# Fitting a nanobody to a charged racemase surface

A surface that mixes acidic, basic and oily side chains poses a chemical problem: a binder must cover the oily patches while compensating any charges it takes out of water. Here that surface belongs to an aspartate/glutamate racemase family protein from Maribacter. None of these nanobodies has been made or assayed, so all structures and binding effects are predictions.

Target sequence: MTRVGVLGTTGTILAKVYPEVLSKYGIEVIQPSEDIQDLFVHPSIYDTRYGIKAFSNPVHQKAKENLSMAATYLSRKGAQAVILGCTEIPLAIQYEKIENSLIIDATTVLASALIRESKKMEQLV

Starting nanobody: QVQLQESGGGLVQAGGSLRLSCAASGRTFDIDVMGWFRQAPGKEREFVATIILSTGRAYYTDSVKGRFTISRDNAKNTVYLQMNSLKPDDTAVYYCAAGRARYFDKKDQNNVDYWGQGTQVTVSS

Numbering is sequential along each chain, and residues belong to the nanobody unless marked as the target's. Each variant is built on the baseline, the best design so far.

## CDR2 and its neighboring loops

What happens with D30E in CDR1 and T55R in CDR2? Computed binding goes up, and both mutations enter the baseline. R55 keeps threonine's packing against target D38 and H42 and adds a salt bridge to that aspartate, while position 30 stays peripheral. I52 gains contact with target D35, though F29 loses some of its hold. The new charge pair plausibly explains the gain, but the mutations are not tried separately.

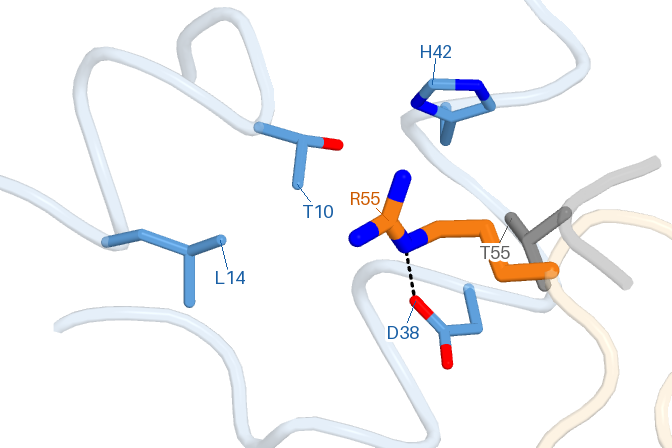
T55R is shown with the old side chain in gray, the new one in orange, and target T10, L14, D38 and H42 in blue. Throughout, dashed lines are the polar contacts of just the one model drawn; the text counts only contacts that most of the models share.

How do D32Q in CDR1 and R55L fare? They come out far behind in the prediction, with no reliable placement on the target. In the baseline, D32 pairs with target K62 and R55 with target D38. Neutral replacements can form neither salt bridge, which may explain the loss.

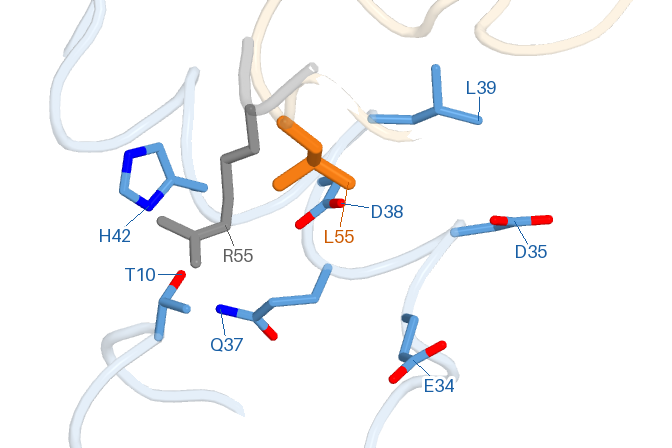
R55L is overlaid on the earlier pose, near target D38, L39 and H42.

What about R55G with A101P in CDR3? The predicted effect is strongly negative, and the binding mode is uncertain. Glycine has no side chain to reach target D38, while proline may distort the loop where A101 rests against target L39 and F40.

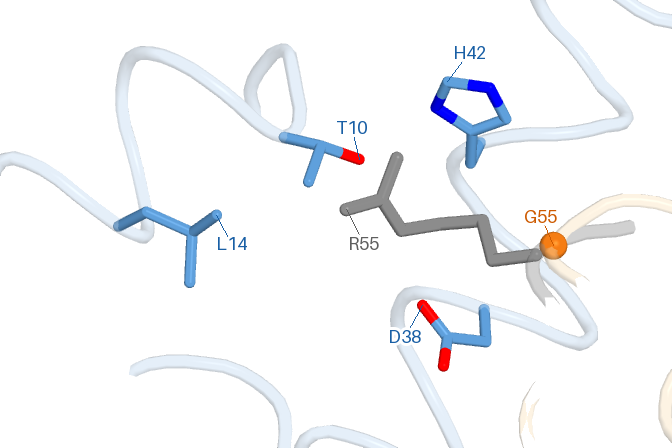
R55G appears beside target T10, L14, D38 and H42.

What does R55Y do alone? Computed binding goes down sharply. Tyrosine lies against target T10, D38 and H42, but the salt bridge disappears, as do S54's hydrogen bond to the target backbone and I52's contact with target D35. Aromatic packing seems a poor substitute for charge here.

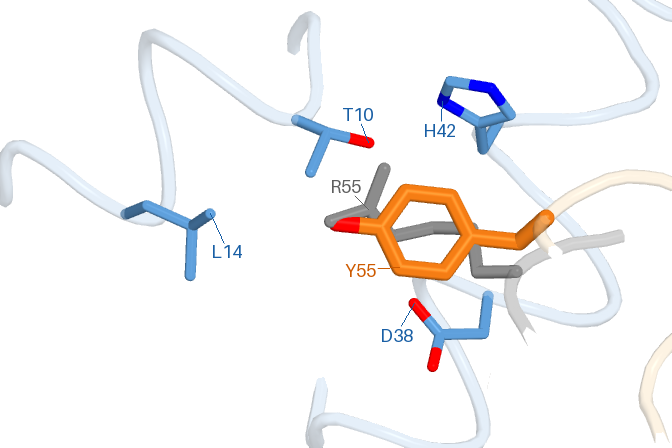
R55Y is drawn with target T10, L14, D38 and H42.

## The polar contacts and CDR3

How does the design respond to T28I in CDR1 and K106V in CDR3? It comes out behind in the prediction. Position 28 loses its backbone hydrogen bond with target R49, and position 106 trades a salt bridge with target D35 for a glancing contact with target L39. Either lost polar interaction could be responsible.

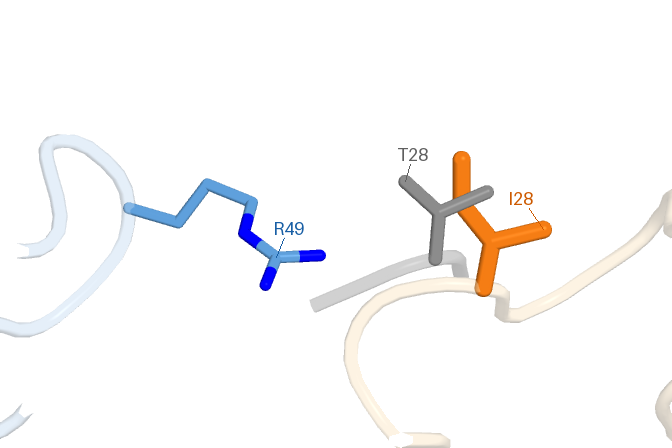
T28I is shown next to target R49.

What follows from S54R in CDR2 and R100H in CDR3? The predicted effect is large and negative, and no dependable complex emerges. R100 has no stable target contact in the baseline, whereas S54 hydrogen-bonds to the backbone of target D38 and nestles against target P43. Arginine may be too large for that spot, although the pair leaves the cause open.

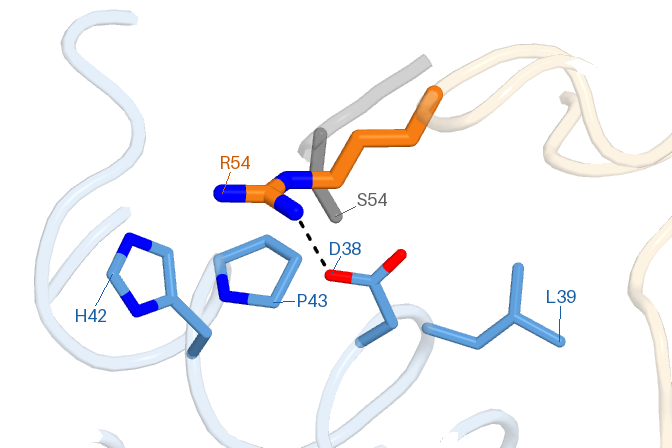
S54R appears with target D38, L39, H42 and P43.

Does Y103N in CDR3 make a difference? Computed binding stays about level, and the baseline keeps tyrosine. The ring's contact with target Y73 is lost, but R102 now meets target M69, F104 meets target L39, and F29 meets target H60. These adjustments may compensate.

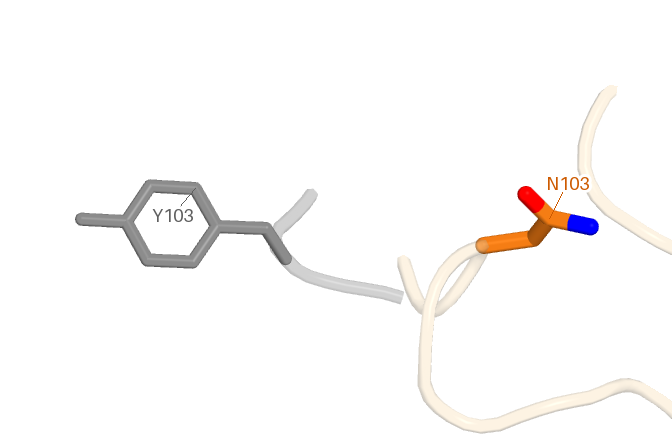
Y103N is shown with the old binder overlaid on the new pose and no target residue near enough to draw.

## CDR1 and CDR2 side chains

Where does S54D leave the design? It falls far behind in the prediction, without a trustworthy pose. Aspartate cannot donate a hydrogen bond as serine's hydroxyl does, and it would bring negative charge near target D38. Together with the S54R variant, this suggests a preference for a small, neutral donor.

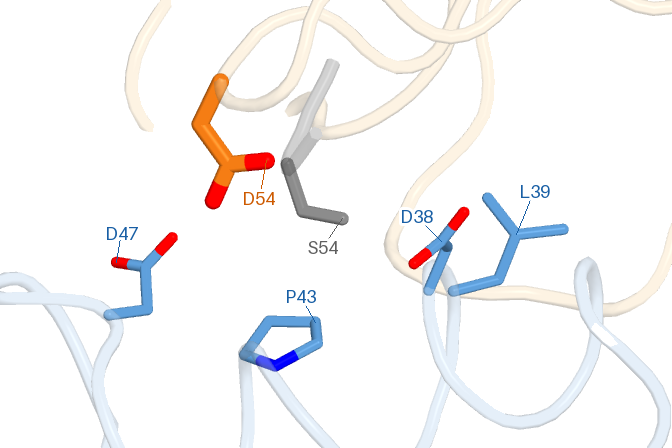
S54D is drawn beside target D38, L39, P43 and D47.

What is the effect of E30A in CDR1 with I52A in CDR2? Computed binding drops steeply, and the nanobody's placement becomes uncertain. E30 only grazes target K62, but I52 covers target D35, D38 and L39. Trimming that hydrophobic side chain is the likelier cause, though it is not isolated.

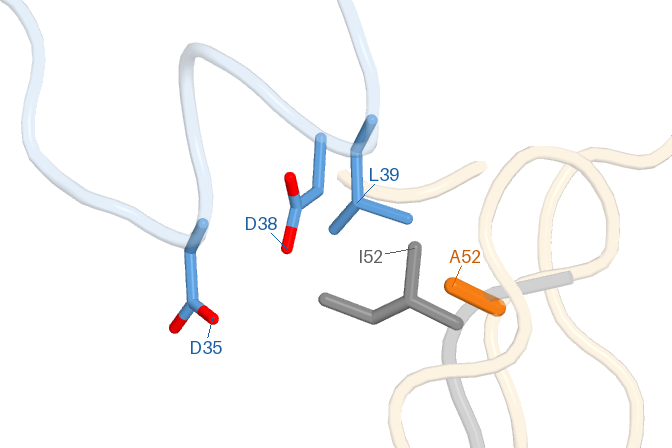
I52A appears alongside target D35, D38 and L39.

How do F29Y in CDR1 and R55K compare with the baseline? They come out far behind in the prediction, with no credible docking arrangement. Tyrosine adds a hydroxyl to a ring that rests on target R49. Lysine keeps the charge facing target D38 but lacks arginine's reach and broad hydrogen-bonding group. Either difference could matter, however conservative it looks.

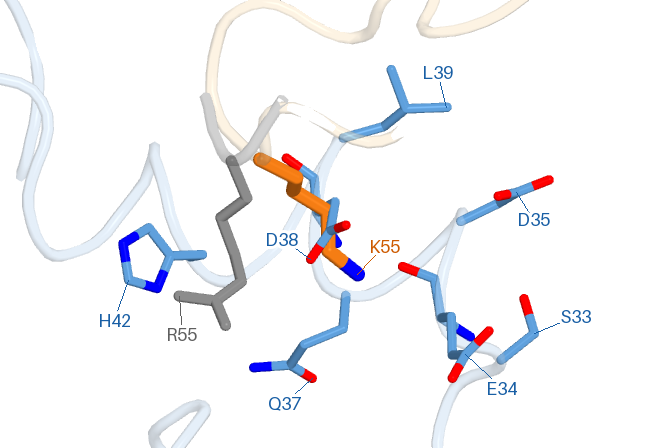
R55K is overlaid on the earlier pose, near target E34, D35, D38 and H42.

And D32W alone? Its predicted effect is strongly negative, leaving the pose unresolved. A bulky, neutral ring replaces the carboxylate that pairs with target K62, so lost attraction, crowding or both probably contribute.

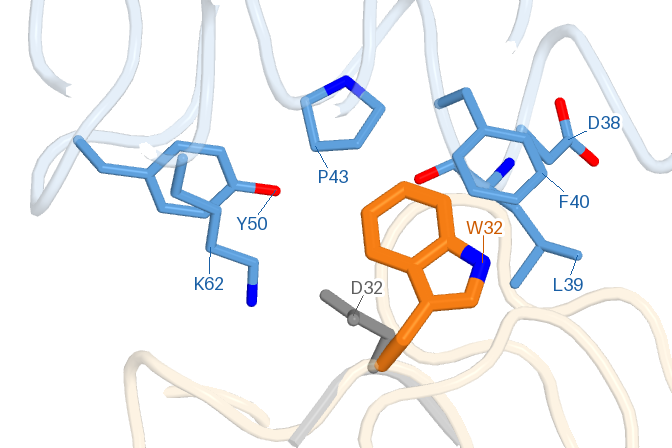
D32W is overlaid on the earlier pose, with target residues including F40, Y50 and K62.

## CDR3 and its neighboring loops

What comes of combining F29V in CDR1 with G99A and K106H in CDR3? This variant comes out ahead in the prediction and becomes the baseline. V29 keeps the backbone hydrogen bond to target K62 and leans on target Y50 instead of target R49. H106 replaces the salt bridge to target D35 with a hydrogen bond. Position 99 still makes no lasting contact, while its neighbor R100 now lies against target K62. No single mutation can be credited.

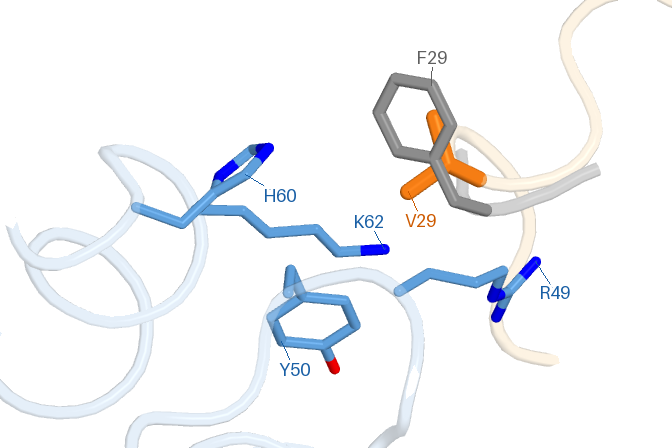
F29V is shown among target R49, Y50, H60 and K62.

What does F104E in CDR3 change? The predicted effect is positive, and the mutation is carried forward. Neither side chain steadily touches the target, so the benefit appears indirect. Y103 gains packing against target F40, and R100 leaves the like-charged target K62, also giving up a salt bridge to target E65. Better packing and less repulsion may outweigh that loss.

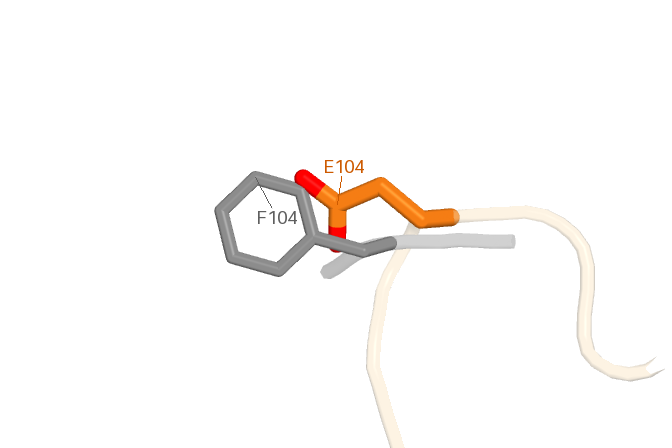
F104E is shown with no target residue close enough to draw.

How does V29W fare alongside R55I? Computed binding goes far down. W29 keeps the backbone hydrogen bond but shifts its packing from target Y50 to target H60 and K62. I55 still touches target D38, yet loses the salt bridge and the contacts with target T10 and H42. The result echoes R55Y, although tryptophan may share the blame.

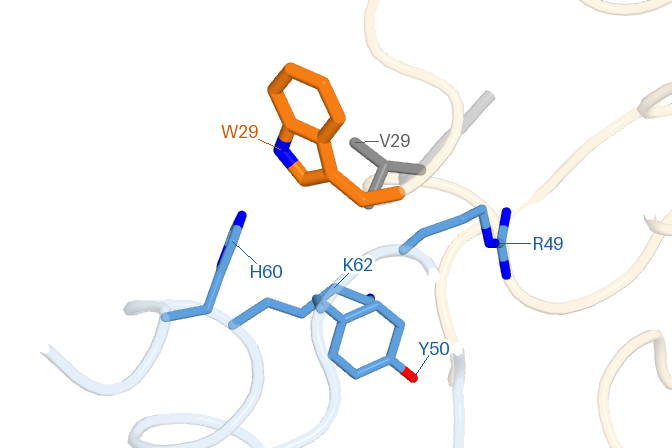
V29W appears with target R49, Y50, H60 and K62.

What happens with R102K and Q109E, both in CDR3? The pair comes out behind in the prediction. Position 102 only brushes the target before and after, and position 109 has no settled contact. Elsewhere, I52 leaves target D35, Y103 leaves target Y73, and R100 returns toward target K62 and E65, suggesting an unfavorable rearrangement.

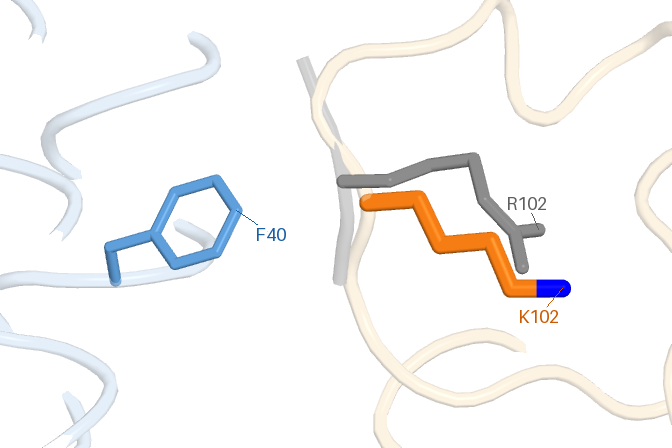
R102K is drawn near target F40.

And R102K by itself? Computed binding goes down, so Q109E is not needed for a loss. Both arginine and lysine merely skim target L39 and F40, which explains little. Again Y103 loses target Y73 and R100 approaches the positive target K62, so R102 may help maintain the loop's shape.

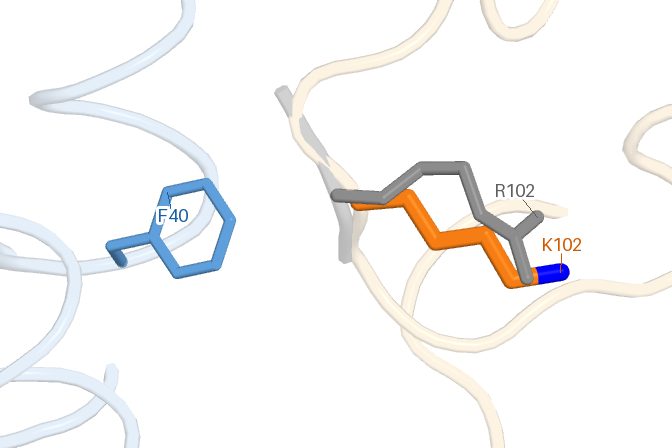
The single mutation R102K is shown beside target F40.

What results from R55Y with A101W? The predicted effect is heavily negative, and no convincing pose is found. Tyrosine removes the salt bridge to target D38 and is already costly alone on an earlier baseline. Tryptophan may crowd target L39 and F40 where alanine fits, but its share is unknown.

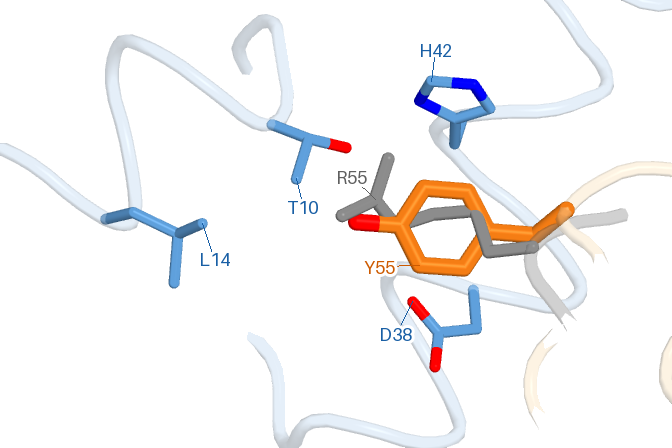
R55Y appears near target T10, L14, D38 and H42.

## The whole interface

The best design overall carries F29V, D30E, T55R, G99A, F104E and K106H. It comes out far ahead of the start in the prediction, with a confidently modelled interface.

Final nanobody: QVQLQESGGGLVQAGGSLRLSCAASGRTVEIDVMGWFRQAPGKEREFVATIILSRGRAYYTDSVKGRFTISRDNAKNTVYLQMNSLKPDDTAVYYCAAARARYEDHKDQNNVDYWGQGTQVTVSS

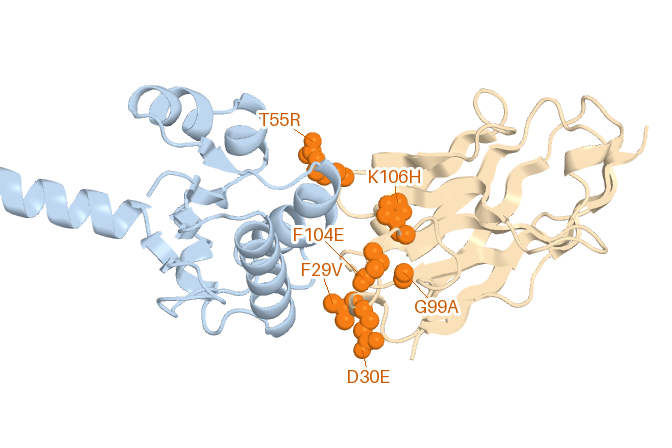
The final complex shows the target in pale blue and the binder in pale orange, with side chains that differ from the start as orange spheres.

The predictions favor a CDR2 that complements the target's acidic helix. Arginine at 55 pairs with target D38, supported by a small hydrogen-bond donor at 54 and a substantial hydrophobic side chain at 52. R57 pairs with target E34 and D38, and Y59 hydrogen-bonds to target D35, though neither binder position is varied.

In CDR1, the favored design keeps aspartate at 32 opposite target K62 and backbone hydrogen bonds at 28 and 29. In CDR3, small A101 covers target L39 and F40, arginine is preferred to lysine at 102, and glutamate to phenylalanine at 104. Y103 lies against target F40, M69 and Y73, although asparagine does about as well there on an earlier baseline.

The predictions argue against replacing R55, putting charge at 54, or placing a bulky neutral residue at 32. More tentatively, since the evidence comes from paired mutations, they also disfavor shrinking I52 or enlarging A101.